Engineer: An arginine juts from a helix of our target, the tail terminator from Pseudomonadaceae, just ahead of a mostly nonpolar stretch.

The target sequence is: MPIRDVQSEVIEALKTLLAPAGHVEEGDVRTMFDDEDTGLPDSLIVLQPGDTIELGFGQETPRMKNSVREQVTINIVPVTRKRQYAAELRTLRLAVKVATAGNKAGLDSVQGVQLVSFAAQPTVSPEQGRRWAFHVMPLQVTYVQPLQ

The starting minibinder, 80 residues long, is: SNLLEILEGYVKMGQVTKEEFLNLVKEMLQYIRMEIRSGELTPEEREELKDEIRMYRDQFKNYDREVYEWVLELQREINS

The predicted pose of the binder on its target:
Amino acid sequence: MPIRDVQSEVIEALKTLLAPAGHVEEGDVRTMFDDEDTGLPDSLIVLQPGDTIELGFGQETPRMKNSVREQVTINIVPVTRKRQYAAELRTLRLAVKVATAGNKAGLDSVQGVQLVSFAAQPTVSPEQGRRWAFHVMPLQVTYVQPLQ
Amino acid sequence: SNLLEILEGYVKMGQVTKEEFLNLVKEMLQYIRMEIRSGELTPEEREELKDEIRMYRDQFKNYDREVYEWVLELQREINS
């Protein structure tokens, strides 16, 4: 019997929640646009999983012995190569906020998800010369990962 | 992407009501107003924001009167 991968379930749930806003793809914005012929639309949302932290020091109970609490930051990254990128990014950012407005940012359907919040975002200046503009919206997800 | 198309998708899913979506739009417009009033926009940023405001004007003209009026006020402010 395969062990559930709760982080993968969270990523798939986010793809479903964000689908009305456009194309959603797991990736890394630093590398996925290196090729000229990506086949990607002019705007999309990239899901970029970041570091996973084991919070693992929960109560010693029979139910907890076969699981660990983890926290991942999943960066939700609206991306565009449209010329009026500021307007496009505002639209996509709003769409992300709408999609994640529900309880636990809409992730309450994933068994084991306990806490969900957006982390504070640093101010980011646009980089000169880049063809793709983006904003980073860091979503922190705390969940219980079974080990057996 | 068109804000109204996105709204239809999420309203159909039952994720938000139209009123809830329009309140989020108003919040966005307030941040734009603060940006205009900050005096920190470069001339290029200002021209691009003028184009963006015209886009919202056209999108909301026949969709919601209150949001449309907020957009018209933003247009007045940035053109002054």

How do they meet?

Analyst: Every structure and outcome here comes from computation, not measurement. That arginine is the target's Arg90, which forms salt bridges with the binder's Glu35 and Glu52 and lies against its Met28 and Ile32. Farther along, the binder's Tyr10, Val16, Phe21 and Leu24 gather around the target's Val98.

Engineer: What does Q15W do, in the loop after the binder's first helix?

Analyst: It is predicted to weaken binding. Gln15 rests on the target's Ala99 and hydrogen-bonds to its backbone. With tryptophan the binder has no reliable placement, perhaps because the rigid rings fit poorly there.

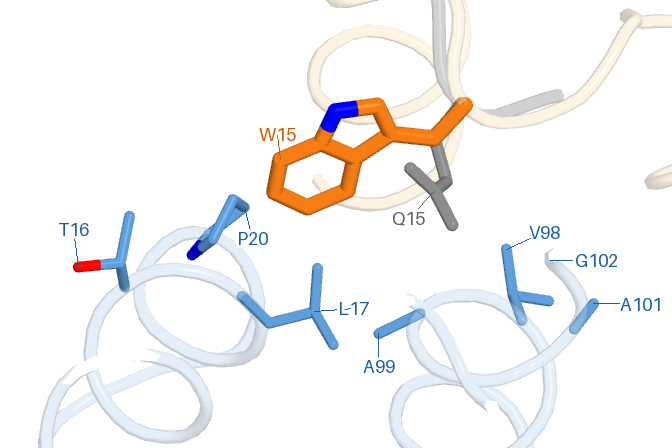
Q15W near the target's Leu17, Val98 and Ala99, with the old side chain gray, the new one orange and target residues blue. Dashes in these pictures mark polar contacts in a single prediction; a bond that most other predictions lack is treated as absent in the text.

Engineer: And M28H, in the second helix?

Analyst: This mutant is inferior to the start by the score. Met28 lies against the target's Arg90, and a polar ring may be a poor substitute for that flexible, nonpolar chain. The new contacts are uncertain.

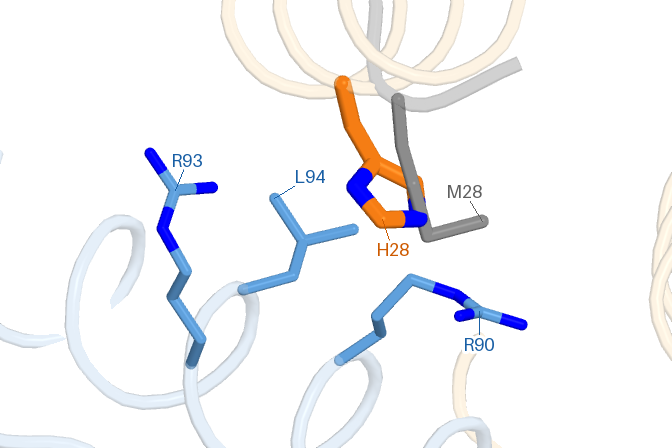
M28H beside the target's Arg90, Arg93 and Leu94.

Engineer: How does L49E fare, in the third helix?

Analyst: It is expected to hurt. Leu49 only grazes the target's Arg90, and the mutant yields no trustworthy complex. So faint a contact explains little, though the leucine may support the binder's own fold.

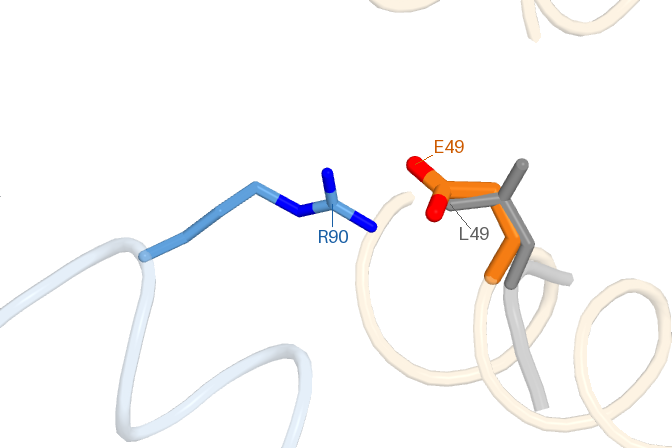
L49E overlaid on the earlier pose, near the target's Arg90.

Engineer: What about I6N, in the first helix?

Analyst: The replacement is computed to be unfavorable. Ile6 sits against the target's Ala95, whose methyl group offers an amide no hydrogen bond. That mismatch is a plausible cause, although the mutant's position is unresolved.

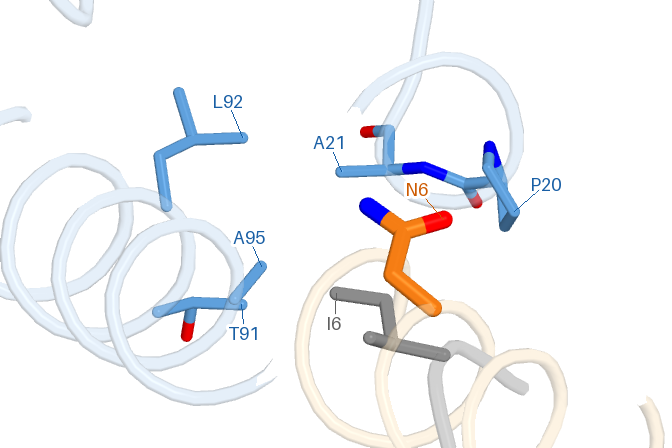
I6N overlaid on the earlier pose, near the target's Ala21, Thr91 and Ala95.

Engineer: And Y56W, in the third helix?

Analyst: Binding is predicted to weaken. Tyr56 brushes the target's Ala87, Arg90 and Thr91. The larger ring may crowd that spot, but there is no dependable structure to confirm it.

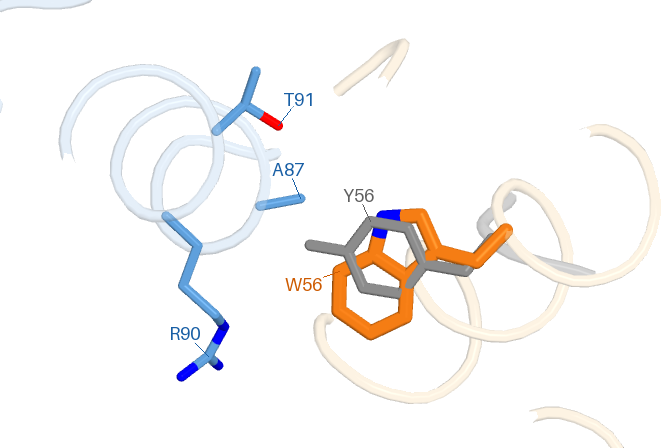
Y56W overlaid on the earlier pose, by the target's Ala87, Arg90 and Thr91.

Engineer: What comes of V25L, in the second helix?

Analyst: It is about level by the score, so the start remains the running best. Either side chain just reaches the target's Leu94. The binder's Ser1 loses its backbone hydrogen bond to the target's Glu88, with no evident net cost.

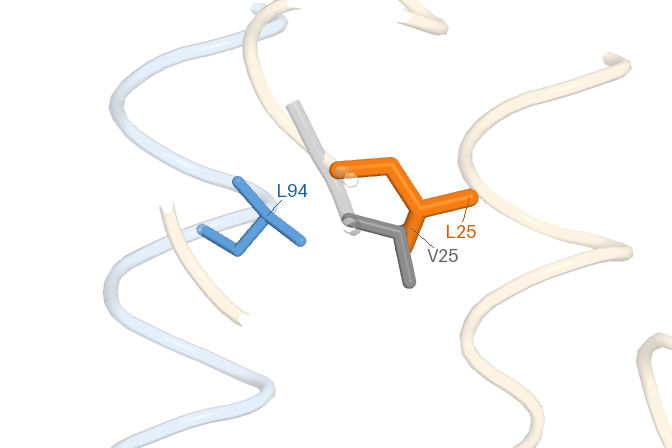
V25L next to the target's Leu94.

Engineer: And E20K, in the same helix?

Analyst: It is predicted to strengthen binding greatly, and this mutant becomes the running best. Glu20 has no lasting contact, whereas Lys20 grazes the target's Ala101, and the binder's Leu7 now settles on the target's Ala95. These small changes hardly explain the size of the gain. Reversing the charge may improve longer-range electrostatics.

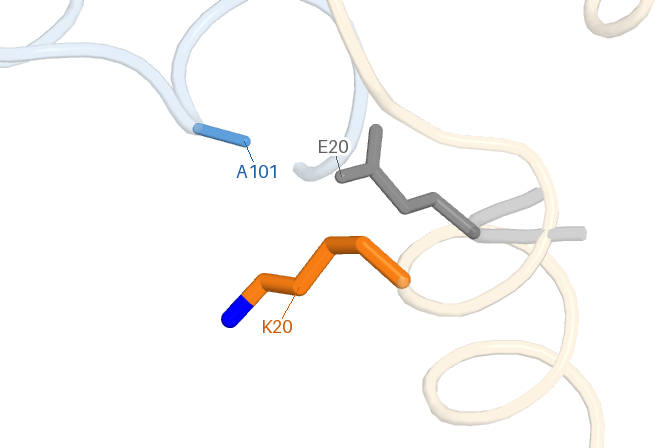
E20K near the target's Ala101.

Engineer: With Lys20 carried forward, what does V16M do in the loop?

Analyst: It is far inferior by the score. Both valine and methionine rest on the target's Val98, so the contacts don't account for it. Possibly the space suits only a short side chain.

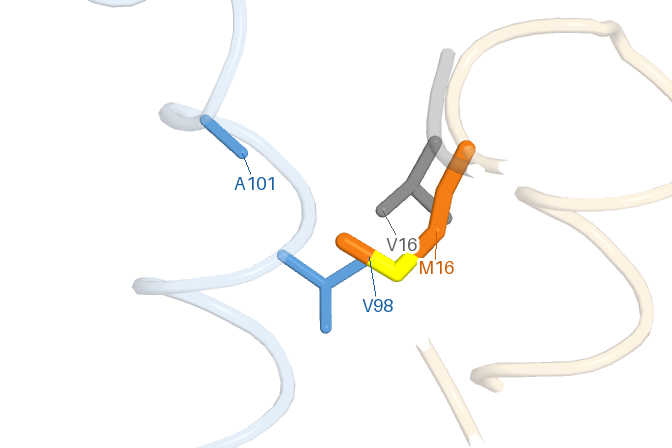
V16M beside the target's Val98 and Ala101.

Engineer: How about M28W?

Analyst: That is computed to be highly unfavorable. Where methionine lies along the target's Arg90, tryptophan leaves the docking uncertain. Taken with histidine, this suggests that rings fit here less well than a pliable chain.

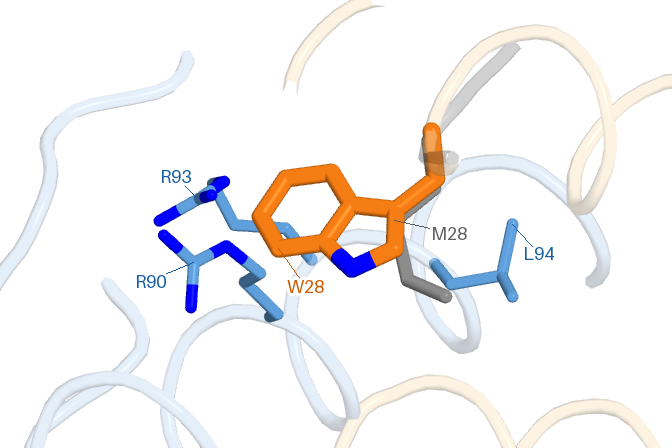
M28W overlaid on the earlier pose, by the target's Arg90, Arg93 and Leu94.

Engineer: And Y10G, in the first helix?

Analyst: It is expected to hurt badly. Tyr10 hydrogen-bonds to the backbone of the target's Leu17 and covers its Pro20, Val98 and Ala99, bridging two segments of the target. Glycine has no side chain for either job and may loosen the helix too. No convincing complex emerges.

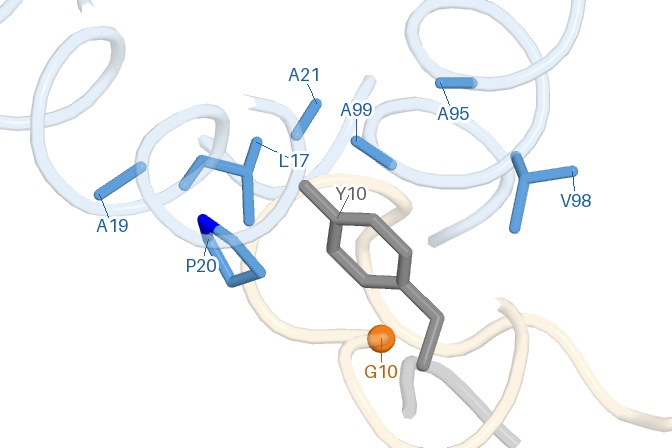
Y10G overlaid on the earlier pose, among the target's Leu17, Pro20, Val98 and Ala99.

Engineer: What happens with V25R?

Analyst: Binding is predicted to weaken sharply. Val25 lightly touches the target's Leu94, and the arginine mutant cannot be placed reliably. Since leucine is tolerated, the likely trouble is a long, charged chain in nonpolar surroundings.

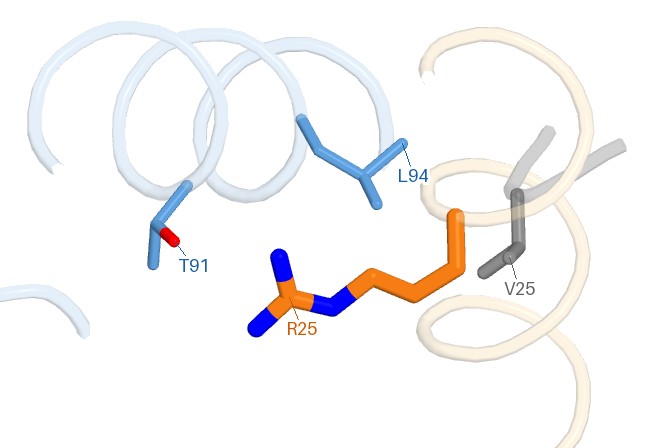
V25R overlaid on the earlier pose, near the target's Thr91 and Leu94.

Engineer: And V16W?

Analyst: By the score it is far inferior to the running best. Valine's contact with the target's Val98 gives way to an ill-defined complex. As with methionine, extra size may be the problem.

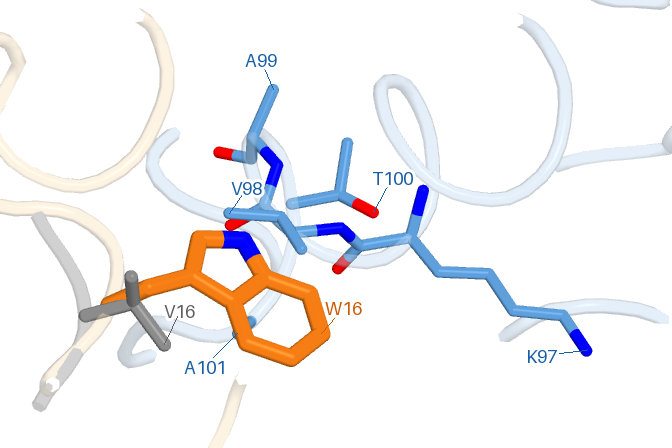
V16W overlaid on the earlier pose, by the target's Lys97, Val98 and Ala101.

Engineer: What does E52D do, in the third helix?

Analyst: It is computed to be strongly unfavorable. Asp52 keeps the salt bridge to the target's Arg90 and the contact with its Ala87, but no longer lies against the arginine as glutamate does. The binder's Asp51 also loses its hydrogen bond to the target's Gln84. Reach seems to matter here as well as charge.

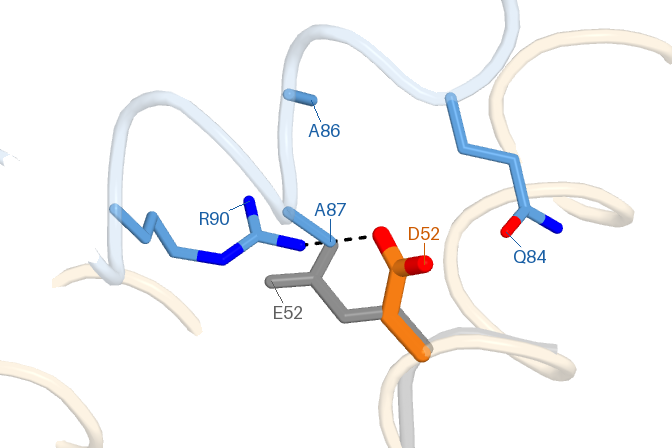
E52D among the target's Gln84, Ala87 and Arg90.

Engineer: And E48W, one turn earlier?

Analyst: It is expected to hurt. Glu48 has no consistent partner, while Trp48 leans on the target's Arg83 and Gln84, and the binder's Lys20 closes in on the target's Ala101. However, the binder gives up Ser1's backbone hydrogen bond to Glu88 of the target, Ile6's contact with its Ala21 and Asp51's hydrogen bond to its Gln84. Those losses may outweigh the added packing.

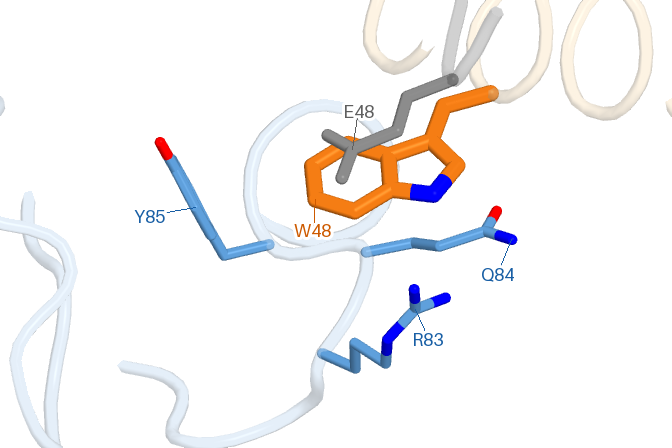
E48W beside the target's Arg83, Gln84 and Tyr85.

Engineer: How does V16Y compare?

Analyst: It is predicted to weaken binding severely. Valine sits on the target's Val98, but tyrosine produces no clear arrangement. Methionine, tryptophan and tyrosine together point to a size limit in this loop.

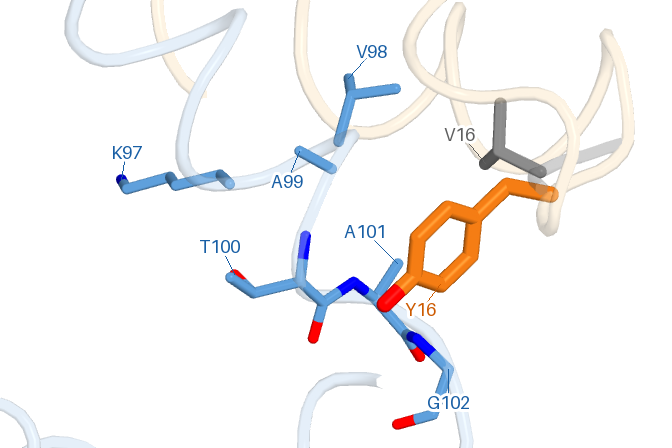
V16Y overlaid on the earlier pose, near the target's Lys97, Val98 and Ala101.

Engineer: What about E48D?

Analyst: This mutant is superior by the score and becomes the running best. Unlike the unpaired glutamate, Asp48 forms a salt bridge with the target's Arg83, and the binder's Glu44 gains one with the same arginine. The shorter chain probably holds its charge in a more useful place.

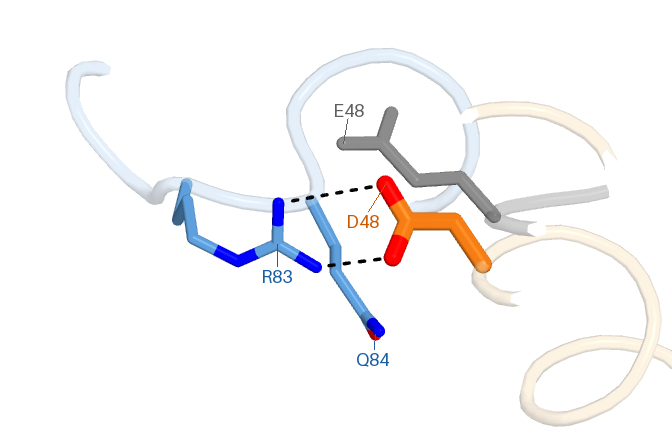
E48D beside the target's Arg83 and Gln84.

Engineer: With Lys20 and Asp48 in place, what does Q15G do?

Analyst: It is computed to be unfavorable. Glycine gives up the hydrogen bond and packing at the target's Ala99 and merely skims its Ala101 and Gly102. The binder's Ile6 shifts from the target's Ala21 to Ala95, and the binder's Phe21 meets the target's Val98. Meanwhile the binder's Ser1 loses a hydrogen bond to the target's Glu88, and its Leu7 leaves the target's Leu94. A floppier loop may let the interface slide.

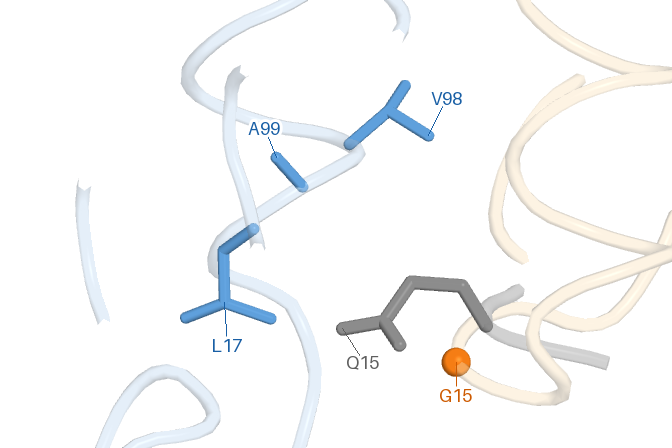
Q15G near the target's Leu17, Val98 and Ala99.

Engineer: And Q15R?

Analyst: Predicted binding is essentially unchanged, so Gln15 stays. Arginine trades the contacts with the target's Ala99 for packing against its Leu17. Set beside tryptophan and glycine, that suggests a long, flexible side chain matters more than the particular hydrogen bond.

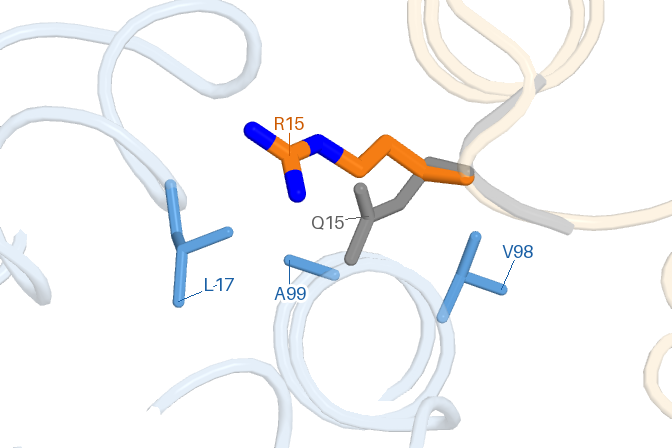
Q15R near the target's Leu17, Val98 and Ala99.

Engineer: What comes of F21M, in the second helix?

Analyst: It is expected to help a great deal, and it is kept. In the running best, Phe21 no longer holds a stable contact with the target, whereas Met21 rests on the target's Val98. The binder's Asp48 also gains packing and a hydrogen bond with the target's Gln84, while the binder's Ser1 loses its backbone hydrogen bond to the target's Glu88. A chain that bends may let the helices seat better than the ring does.

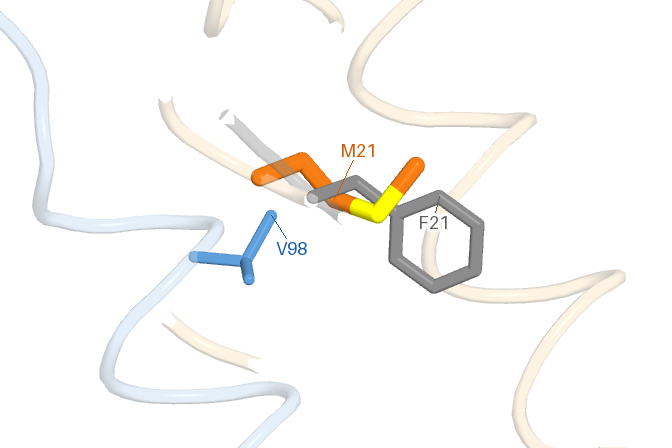
F21M next to the target's Val98.

Engineer: Which design ranks highest overall?

Analyst: The one combining E20K, F21M and E48D, which is far superior to the start by the score and has a confidently modelled interface.

Its sequence is: SNLLEILEGYVKMGQVTKEKMLNLVKEMLQYIRMEIRSGELTPEEREDLKDEIRMYRDQFKNYDREVYEWVLELQREINS

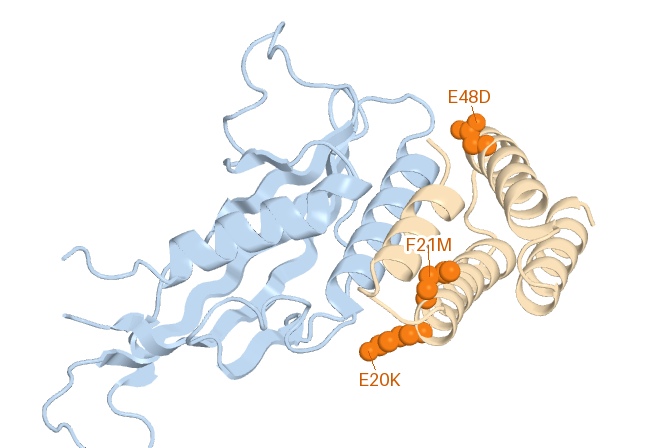
The whole final complex, with the target pale blue, the binder pale orange and the side chains changed by E20K, F21M and E48D as orange spheres.

Engineer: So what does this target want from a binder?

Analyst: The predictions favor a snug nonpolar cover over the target's Leu94, Ala95 and Val98. On the binder, that means Tyr10 with its ring and hydroxyl, a compact Val16 and a flexible Met21, supported by Leu3, Ile6, Leu7 and Leu24. At the rim, binder position 20 favors lysine over glutamate, position 15 accepts glutamine or arginine, and position 25 accepts valine or leucine.

For the target's arginines, the predictions favor acids of matched length. Arg90 takes the binder's Glu35 and Glu52, with Met28 and Ile32 alongside, while Arg83 takes the binder's Glu44 and the shorter Asp48.

On the binder, they disfavor extra bulk at 16, rings at 28, tryptophan at 15, 48 or 56, glycine at 10 or 15, a shortened acid at 52, and polar or charged replacements for the nonpolar residues at 6, 25 and 49.